# Nanobody variants against Programmed cell death protein 4

Target, Programmed cell death protein 4: MSRGGLRIDNQWGAGGGQRPVIQLIKEVNLLLKEYILSGDSKEAERCLRDLEVPHFHHEFVYEAIVLVLESKGEKTLRMVLQLLKSLSASSVITVDQMRRGFERVYMDIAEINIDVPRAYYILEQFVDKSFVMGIIDVKLRDLCPCRGRKRFVSEGDGGVVKHESY

Starting nanobody, numbered sequentially along the chain: EVQLVESGGGLVQPGRSLTLSCAASGFTVSTRFMGWYRQAPGKQRELVAAIYEGDTDYADSVKGRFTISRDNAKNSIYLQMNSLRPEDTALYYCARIRRTSIDGASVWGQGTQVTVSS

In silico complex, binder last:
């Protein structure tokens, strides 16, 4: 029946996979939600490997960051940071895949902000902590869109506390 | 402001076709996980078709009969419903699907009624 149905190859992120991209997004989000409930990063890593889609791992990074933005919880932010660090350390997610995932979020942040009013602020915090933990480099941190960003490097000019409507 | 506005519903005889339309404003459909849900009386709302970039997916009950499509220039999605059956009778909703939960949406339209009866 449907599960063994027509296989669709497409150019989006998948190198001719047997599973549609929509199905992979569903499976990744289920994996992430189970990880948030359990805290078991080793099990999450095993589940990601069992999907057998290493070419999709940059999308895993994207989905993990979006989960942080939509959850708005400090716990979820910390847990996803720990997971990405673990997956980087085990080389399940490569440096390039990490970069591609973060850049994809940067590109989409304005659209995400439609549903998540504090999206830019939460993303900046996530990105800064990712840099401190060694998950990303300074170049990728500095590419983060700074809408609403407080001036950490300004010498007394107006920041986002000072970018706010007067 | 984000809105989804459905149109194209109506009363049709079994075996006929309808096209539903959904115009989006306040965001761009081309980069979003979009879909059509339906809710029959006394039933839970169910996803019937989804589109994300160049990929589509369908509920088994409509596969081969329904086609979801997108027109980026009009910022709209469509549902072509062929070979309609009485069990397709439902309130049909256009939605922006929540990536973290496909059972729900971040934005819903108000719905358009499709009634299939002889």
């Amino acid at each position: 029946m449907s599960r063994g149905g027509l296989r669709i190859d497409n150019q989006w992120g998948a190198g001719g996979g047997q599973r549609p991209v929509i199905q992979l997004i569903k499976e990744v989000n289920l994996l992430l939600k189970e990880y948030i409930l359990s805290g078991d990063s080793k099990e999450a890593e095993r589940c990601l490997r069992d999907l057998e889609v290493p070419h999709f791992h940059h999308e895993f990074v994207y989905e993990a960051i979006v989960l942080v933005l939509e959850s708005k919880g400090e716990k979820t932010l910390r847990m996803v940071l720990q997971l990405l660090k673990s997956l980087s350390a085990s080389s399940v997610i490569t440096v390039d895949q990490m970069r591609r995932g973060f850049e994809r979020v940067y590109m989409d942040i304005a659209e995400i902000n439609i549903d998540v009013p504090r999206a830019y602020y939460i993303l900046e915090q996530f990105v800064d902590k990712s840099f401190v933990m060694g998950i990303i480099d300074v170049k990728l941190r500095d590419l983060c869109p700074c809408r609403g960003r407080k001036r950490f490097v300004s010498e007394g000019d107006g920041g986002v506390v000072k970018h706010e409507s007067y | 402001e984000v809105q989804l506005v459905e149109s194209g519903g109506g009363l049709v005889q079994p075996g006929r076709s309808l096209t539903l339309s959904c115009a989006a404003s306040g965001f761009t459909v081309s980069t979003r996980f979009m879909g059509w849900y339906r809710q029959a009386p006394g039933k839970q709302r169910e996803l019937v078709a989804a589109i994300y970039e160049g990929d589509t997916d369908y509920a088994d009950s409509v596969k081969g009969r329904f086609t979801i499509s997108r027109d980026n220039a009009k910022n709209s999605i469509y549902l072509q419903m062929n070979s309609l059956r009485p069990e397709d009778t439902a309130l049909y909703y256009c939605a922006r699907i929540r990536r973290t939960s496909i059972d729900g949406a971040s934005v819903w339209g108000q719905g358009t009624q499709v009634t299939v009866s002889s």

All structures and binding effects described here were predicted by computation, and none was measured.

Variant 1. Relative to the starting design, S101D made the nanobody a far better predicted binder. This CDR3 residue only grazed target K33, as either serine or aspartate, so its own contacts did not explain the gain. The pose shifted, however: binder F33 now packed against target I25, and binder R96 gained a salt bridge to target E111 and a hydrogen bond to its backbone. The benefit may have come from that reseating. This variant became the current lead.

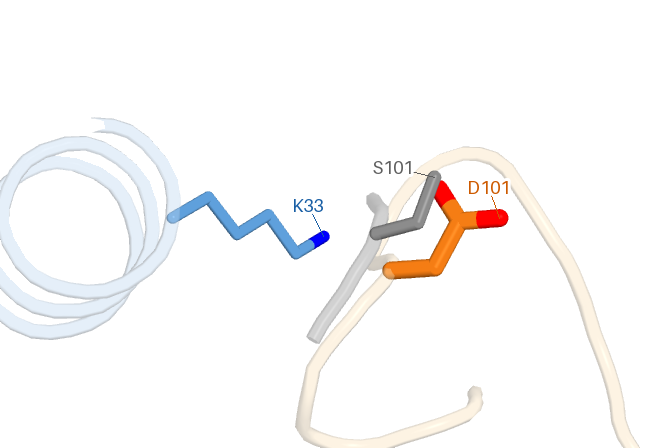
S101D beside target K33, with the old side chain in gray, the new one in orange and the target residue in blue. Here and below, any dashes link polar atoms that lie close in one sampled model; the description keeps to bonds found in a majority of the models.

Variant 2. The model suggested that F27Y/R99Y left affinity far lower than before. In the lead, F27 of CDR1 lay against target I114, while R99 of CDR3 formed salt bridges with target E59 and E63 and packed against Y62, E63 and V66. The variant could not be placed reliably on the target. Losing a positive charge beside two glutamates was a plausible cause, though this pair alone could not apportion the blame.

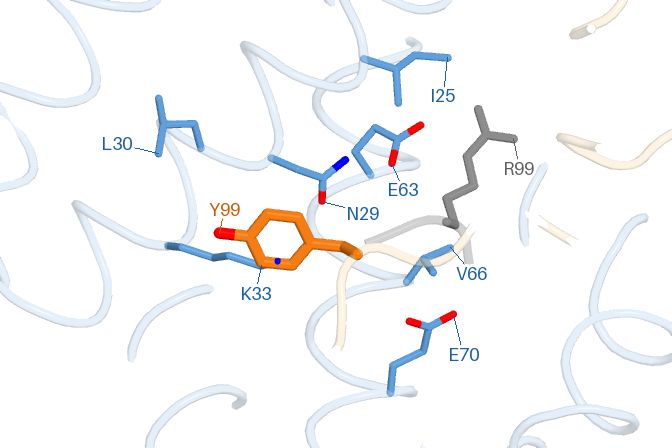
R99Y superimposed on the earlier design's pose, near target N29, E63, V66 and E70.

Variant 3. If tested, I102P would be expected to fall behind the current lead. Proline kept this CDR3 position against target K26, but packing was lost between binder F33 and target I25, binder R96 and target I114, and binder R99 and target E63. Its constrained backbone may have bent the loop enough to loosen these contacts.

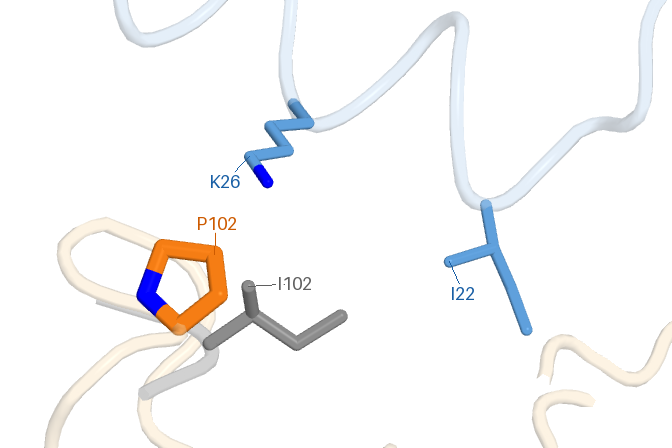
I102P with target I22 and K26.

Variant 4. On a quick look, A50G seemed to hurt predicted binding badly. The CDR2 alanine only brushed target I22, and glycine had similarly marginal contact with target L6 and I22. Yet binder D55 lost its hydrogen bond to the target I22 backbone, and binder F33 and R96 stopped packing against target I25 and I114, respectively. Removing the methyl group may have left the binding surface less well supported.

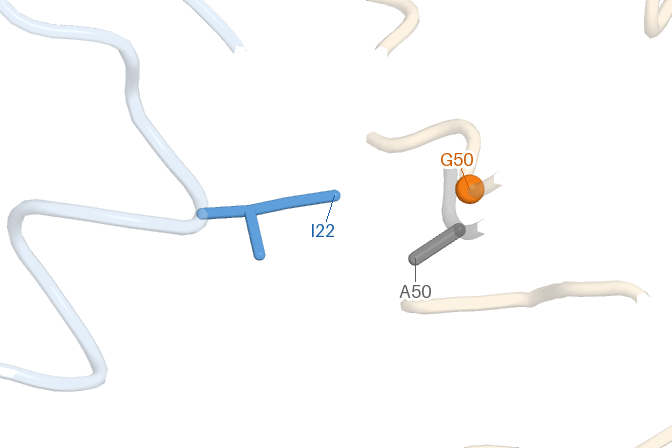
A50G with target I22.

Variant 5. Compared with the current lead, T28L gave a poorer predicted binder. Both side chains at this CDR1 position scarcely reached target E111. The hydrogen bond to the E111 backbone passed from binder R96 to binder R32, and R96 also lost its salt bridge to E111 and its packing against target I114. Leucine apparently unsettled a useful arginine while adding nothing itself.

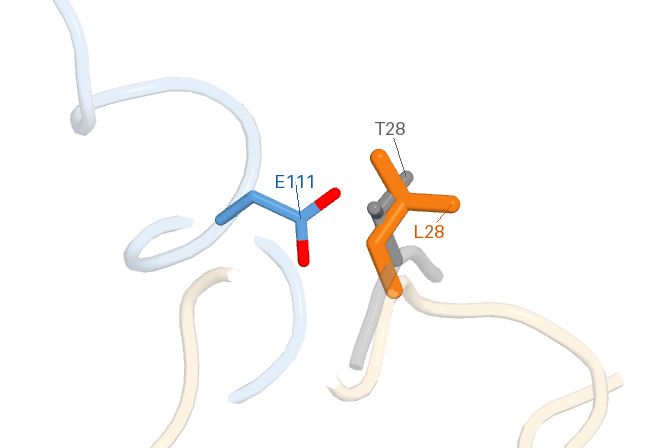
T28L with target E111.

Variant 6. The model indicated that F33Y lowered affinity. The CDR1 phenylalanine had rested on target I22 and I25; tyrosine kept only I22, while binder R99 picked up contact with I25. A hydroxyl may be unwelcome beside these nonpolar side chains, which offer it no hydrogen bond.

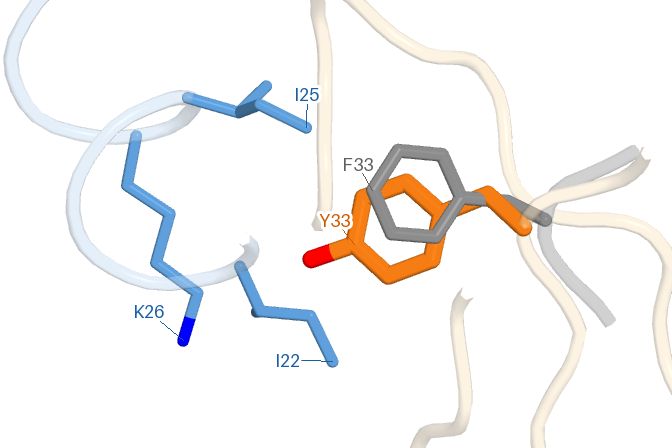
F33Y with target I22, I25 and K26.

Variant 7. Put to a test, T100S would be expected to come out ahead of the current lead. The CDR3 threonine packed against target N29, V66, L67 and E70, and hydrogen-bonded to E70 and, through its backbone, to target K33. Serine retained only the L67 packing, but kept both bonds and added one from its backbone to E70. Dropping the methyl may have let the loop settle into better hydrogen-bonding geometry, although binder R99 no longer packed against target E63. T100S was carried forward with S101D.

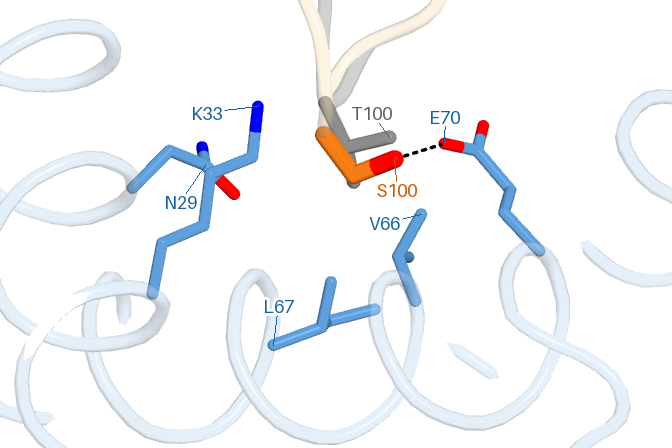
T100S with target N29, K33, V66, L67 and E70.

Variant 8. At first pass, S100G appeared to weaken modelled binding severely. Serine's bonds to target K33 and E70 and its packing against L67 vanished, leaving only a glancing contact with target N29. Binder R96 also let go of target E111 and I114. Smaller was thus not simply better here: the position probably needed a hydroxyl, a backbone less flexible than glycine's, or both.

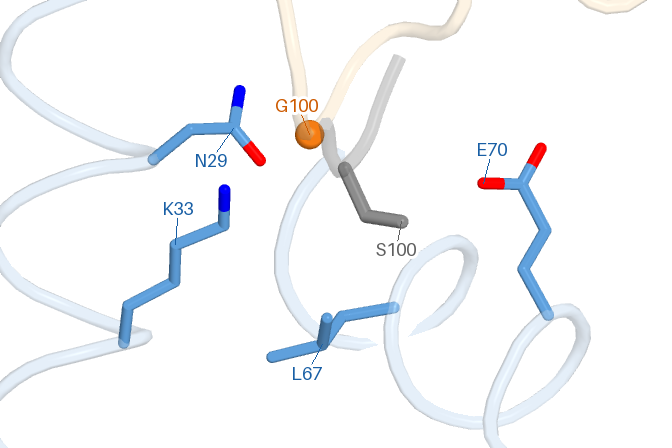
S100G with target N29, K33, L67 and E70.

Variant 9. Relative to the current lead, V29I produced a roughly equivalent predicted binder. Neither residue at this CDR1 position made a persistent contact with the target, so the extra carbon presumably had little to affect. The replacement was not kept.

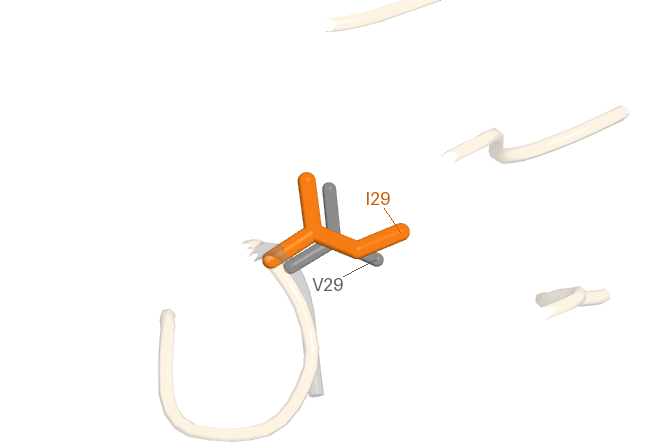
V29I, with no target residue close enough to be drawn.

Variant 10. According to the model, R99Y on its own left affinity far lower than before. The arginine had paired with target E59 and E63, packed against Y62 and V66, and bonded through its backbone to target N29. With tyrosine, no dependable binding mode emerged. This replacement was therefore damaging even without F27Y, and the salt bridges seemed to outweigh any repulsion from nearby target R104.

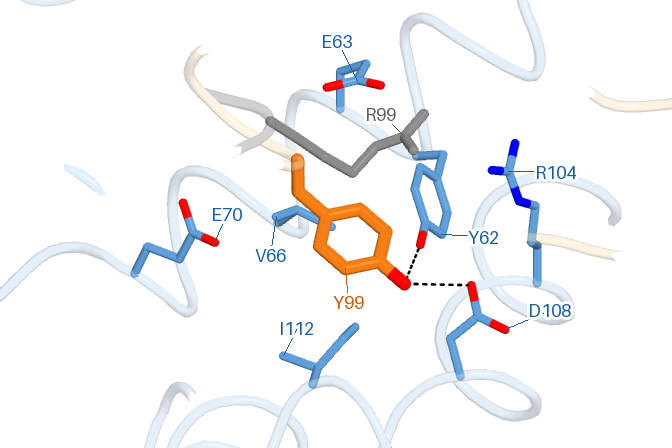
R99Y with target residues including Y62, E63, V66 and R104.

Variant 11. In a test, R96H would be expected to trail far behind the current lead. This CDR3 arginine formed salt bridges with target E111 and D115, bonded to the E111 backbone and packed against I114 and D115. Histidine managed only a hydrogen bond to D115, and binder D55 lost its packing against target V21. Being shorter and mostly neutral, histidine probably could not span the two carboxylates.

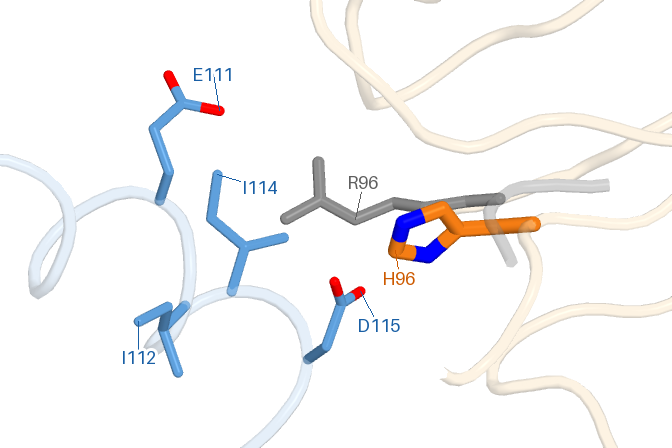
R96H with target E111, I112, I114 and D115.

Variant 12. A quick reading of R99V/D101G pointed to a large loss of predicted binding. In the lead, binder R99 was paired with target E59 and E63, and binder D101 had by now formed a salt bridge with target K33. With both CDR3 charges removed, the model found no convincing placement. Losing the arginine may have sufficed, given R99Y, but neither replacement was examined alone.

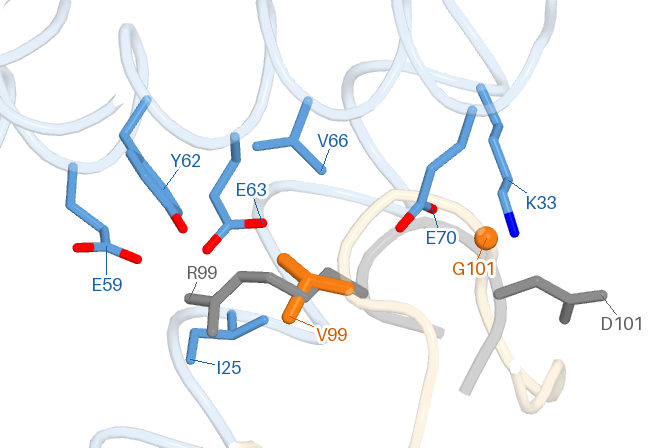
R99V/D101G superimposed on the earlier design's pose, near target K33, E59, Y62 and E63.

Variant 13. Against the current lead, F33L made the nanobody a better predicted binder. Leucine kept the contact with target I22 and gave up I25. Tyrosine had done the same with the opposite outcome, so the contacts did not explain the gain. Perhaps a smaller, wholly nonpolar side chain fitted more comfortably here. F33L joined the lead.

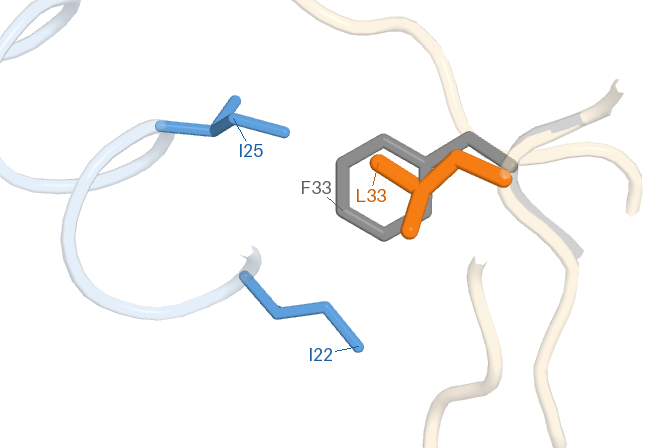
F33L with target I22 and I25.

Variant 14. The model suggested that A50I/I102F raised affinity. In CDR2, I50 packed against target I22, which alanine had hardly reached. In CDR3, F102 kept the contact with target K26 and extended onto I22 and I25, while binder L33 came away from I22. The larger side chains probably covered this hydrophobic patch more fully, though neither could be credited separately. Both were carried forward.

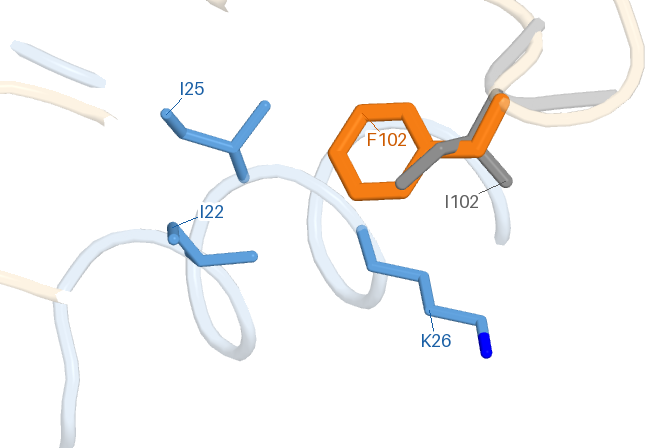
I102F with target I22, I25 and K26.

Variant 15. If tested, R32W/R96L would be expected to finish far behind the current lead. R32 in CDR1 had formed a salt bridge with target D108 and leaned on E111, while binder R96 held target E111, I114 and D115. The variant had no reliable docked arrangement. Hydrophobic side chains presumably suited this acidic surface poorly, in keeping with the value of arginine suggested by R96H, but the share due to R32W remained unknown.

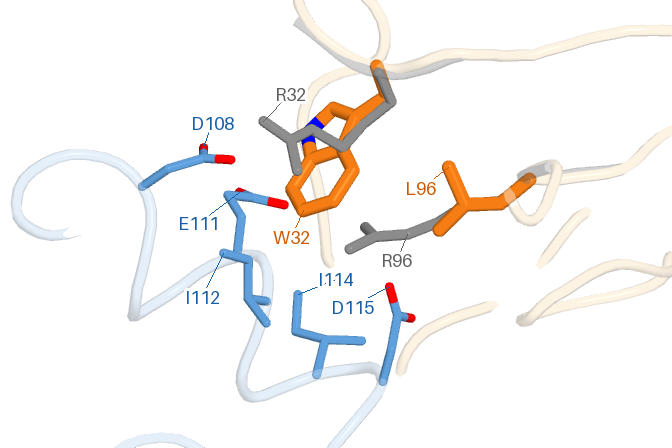
R32W/R96L superimposed on the earlier design's pose, near target D108, E111, I114 and D115.

The best design overall was variant 14, carrying F33L/A50I/T100S/S101D/I102F. It was predicted to bind far better than the starting nanobody, with a confidently modelled interface.

Final sequence: EVQLVESGGGLVQPGRSLTLSCAASGFTVSTRLMGWYRQAPGKQRELVAIIYEGDTDYADSVKGRFTISRDNAKNSIYLQMNSLRPEDTALYYCARIRRSDFDGASVWGQGTQVTVSS

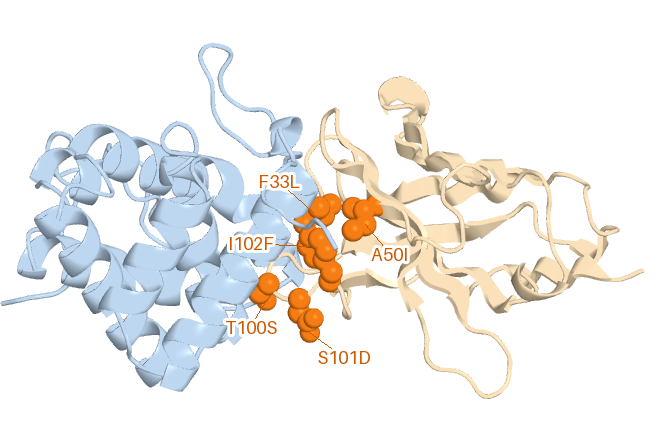
The whole final complex, with the target in pale blue, the binder in pale orange and side chains that differ from the start as orange spheres.

Taken together, the predictions favored a binder that met the target's acidic helical surfaces with arginines: R96 at target E111 and D115, R99 at target E63 and, on weaker evidence, R32 at target D108. Around target I22 and I25 they favored nonpolar bulk, supplied jointly by binder I50 and F102, with leucine preferred at nearby position 33. Binder Y52 and D55 added packing and hydrogen bonds around that patch, though neither was varied. In CDR3, position 100 did best with a small hydroxyl-bearing serine facing target E70, and position 101 with aspartate, whose benefit may have been indirect. The predictions argued against replacing binder R96 or R99, and against glycine at 50 or 100, proline at 102, tyrosine at 33 and leucine at 28.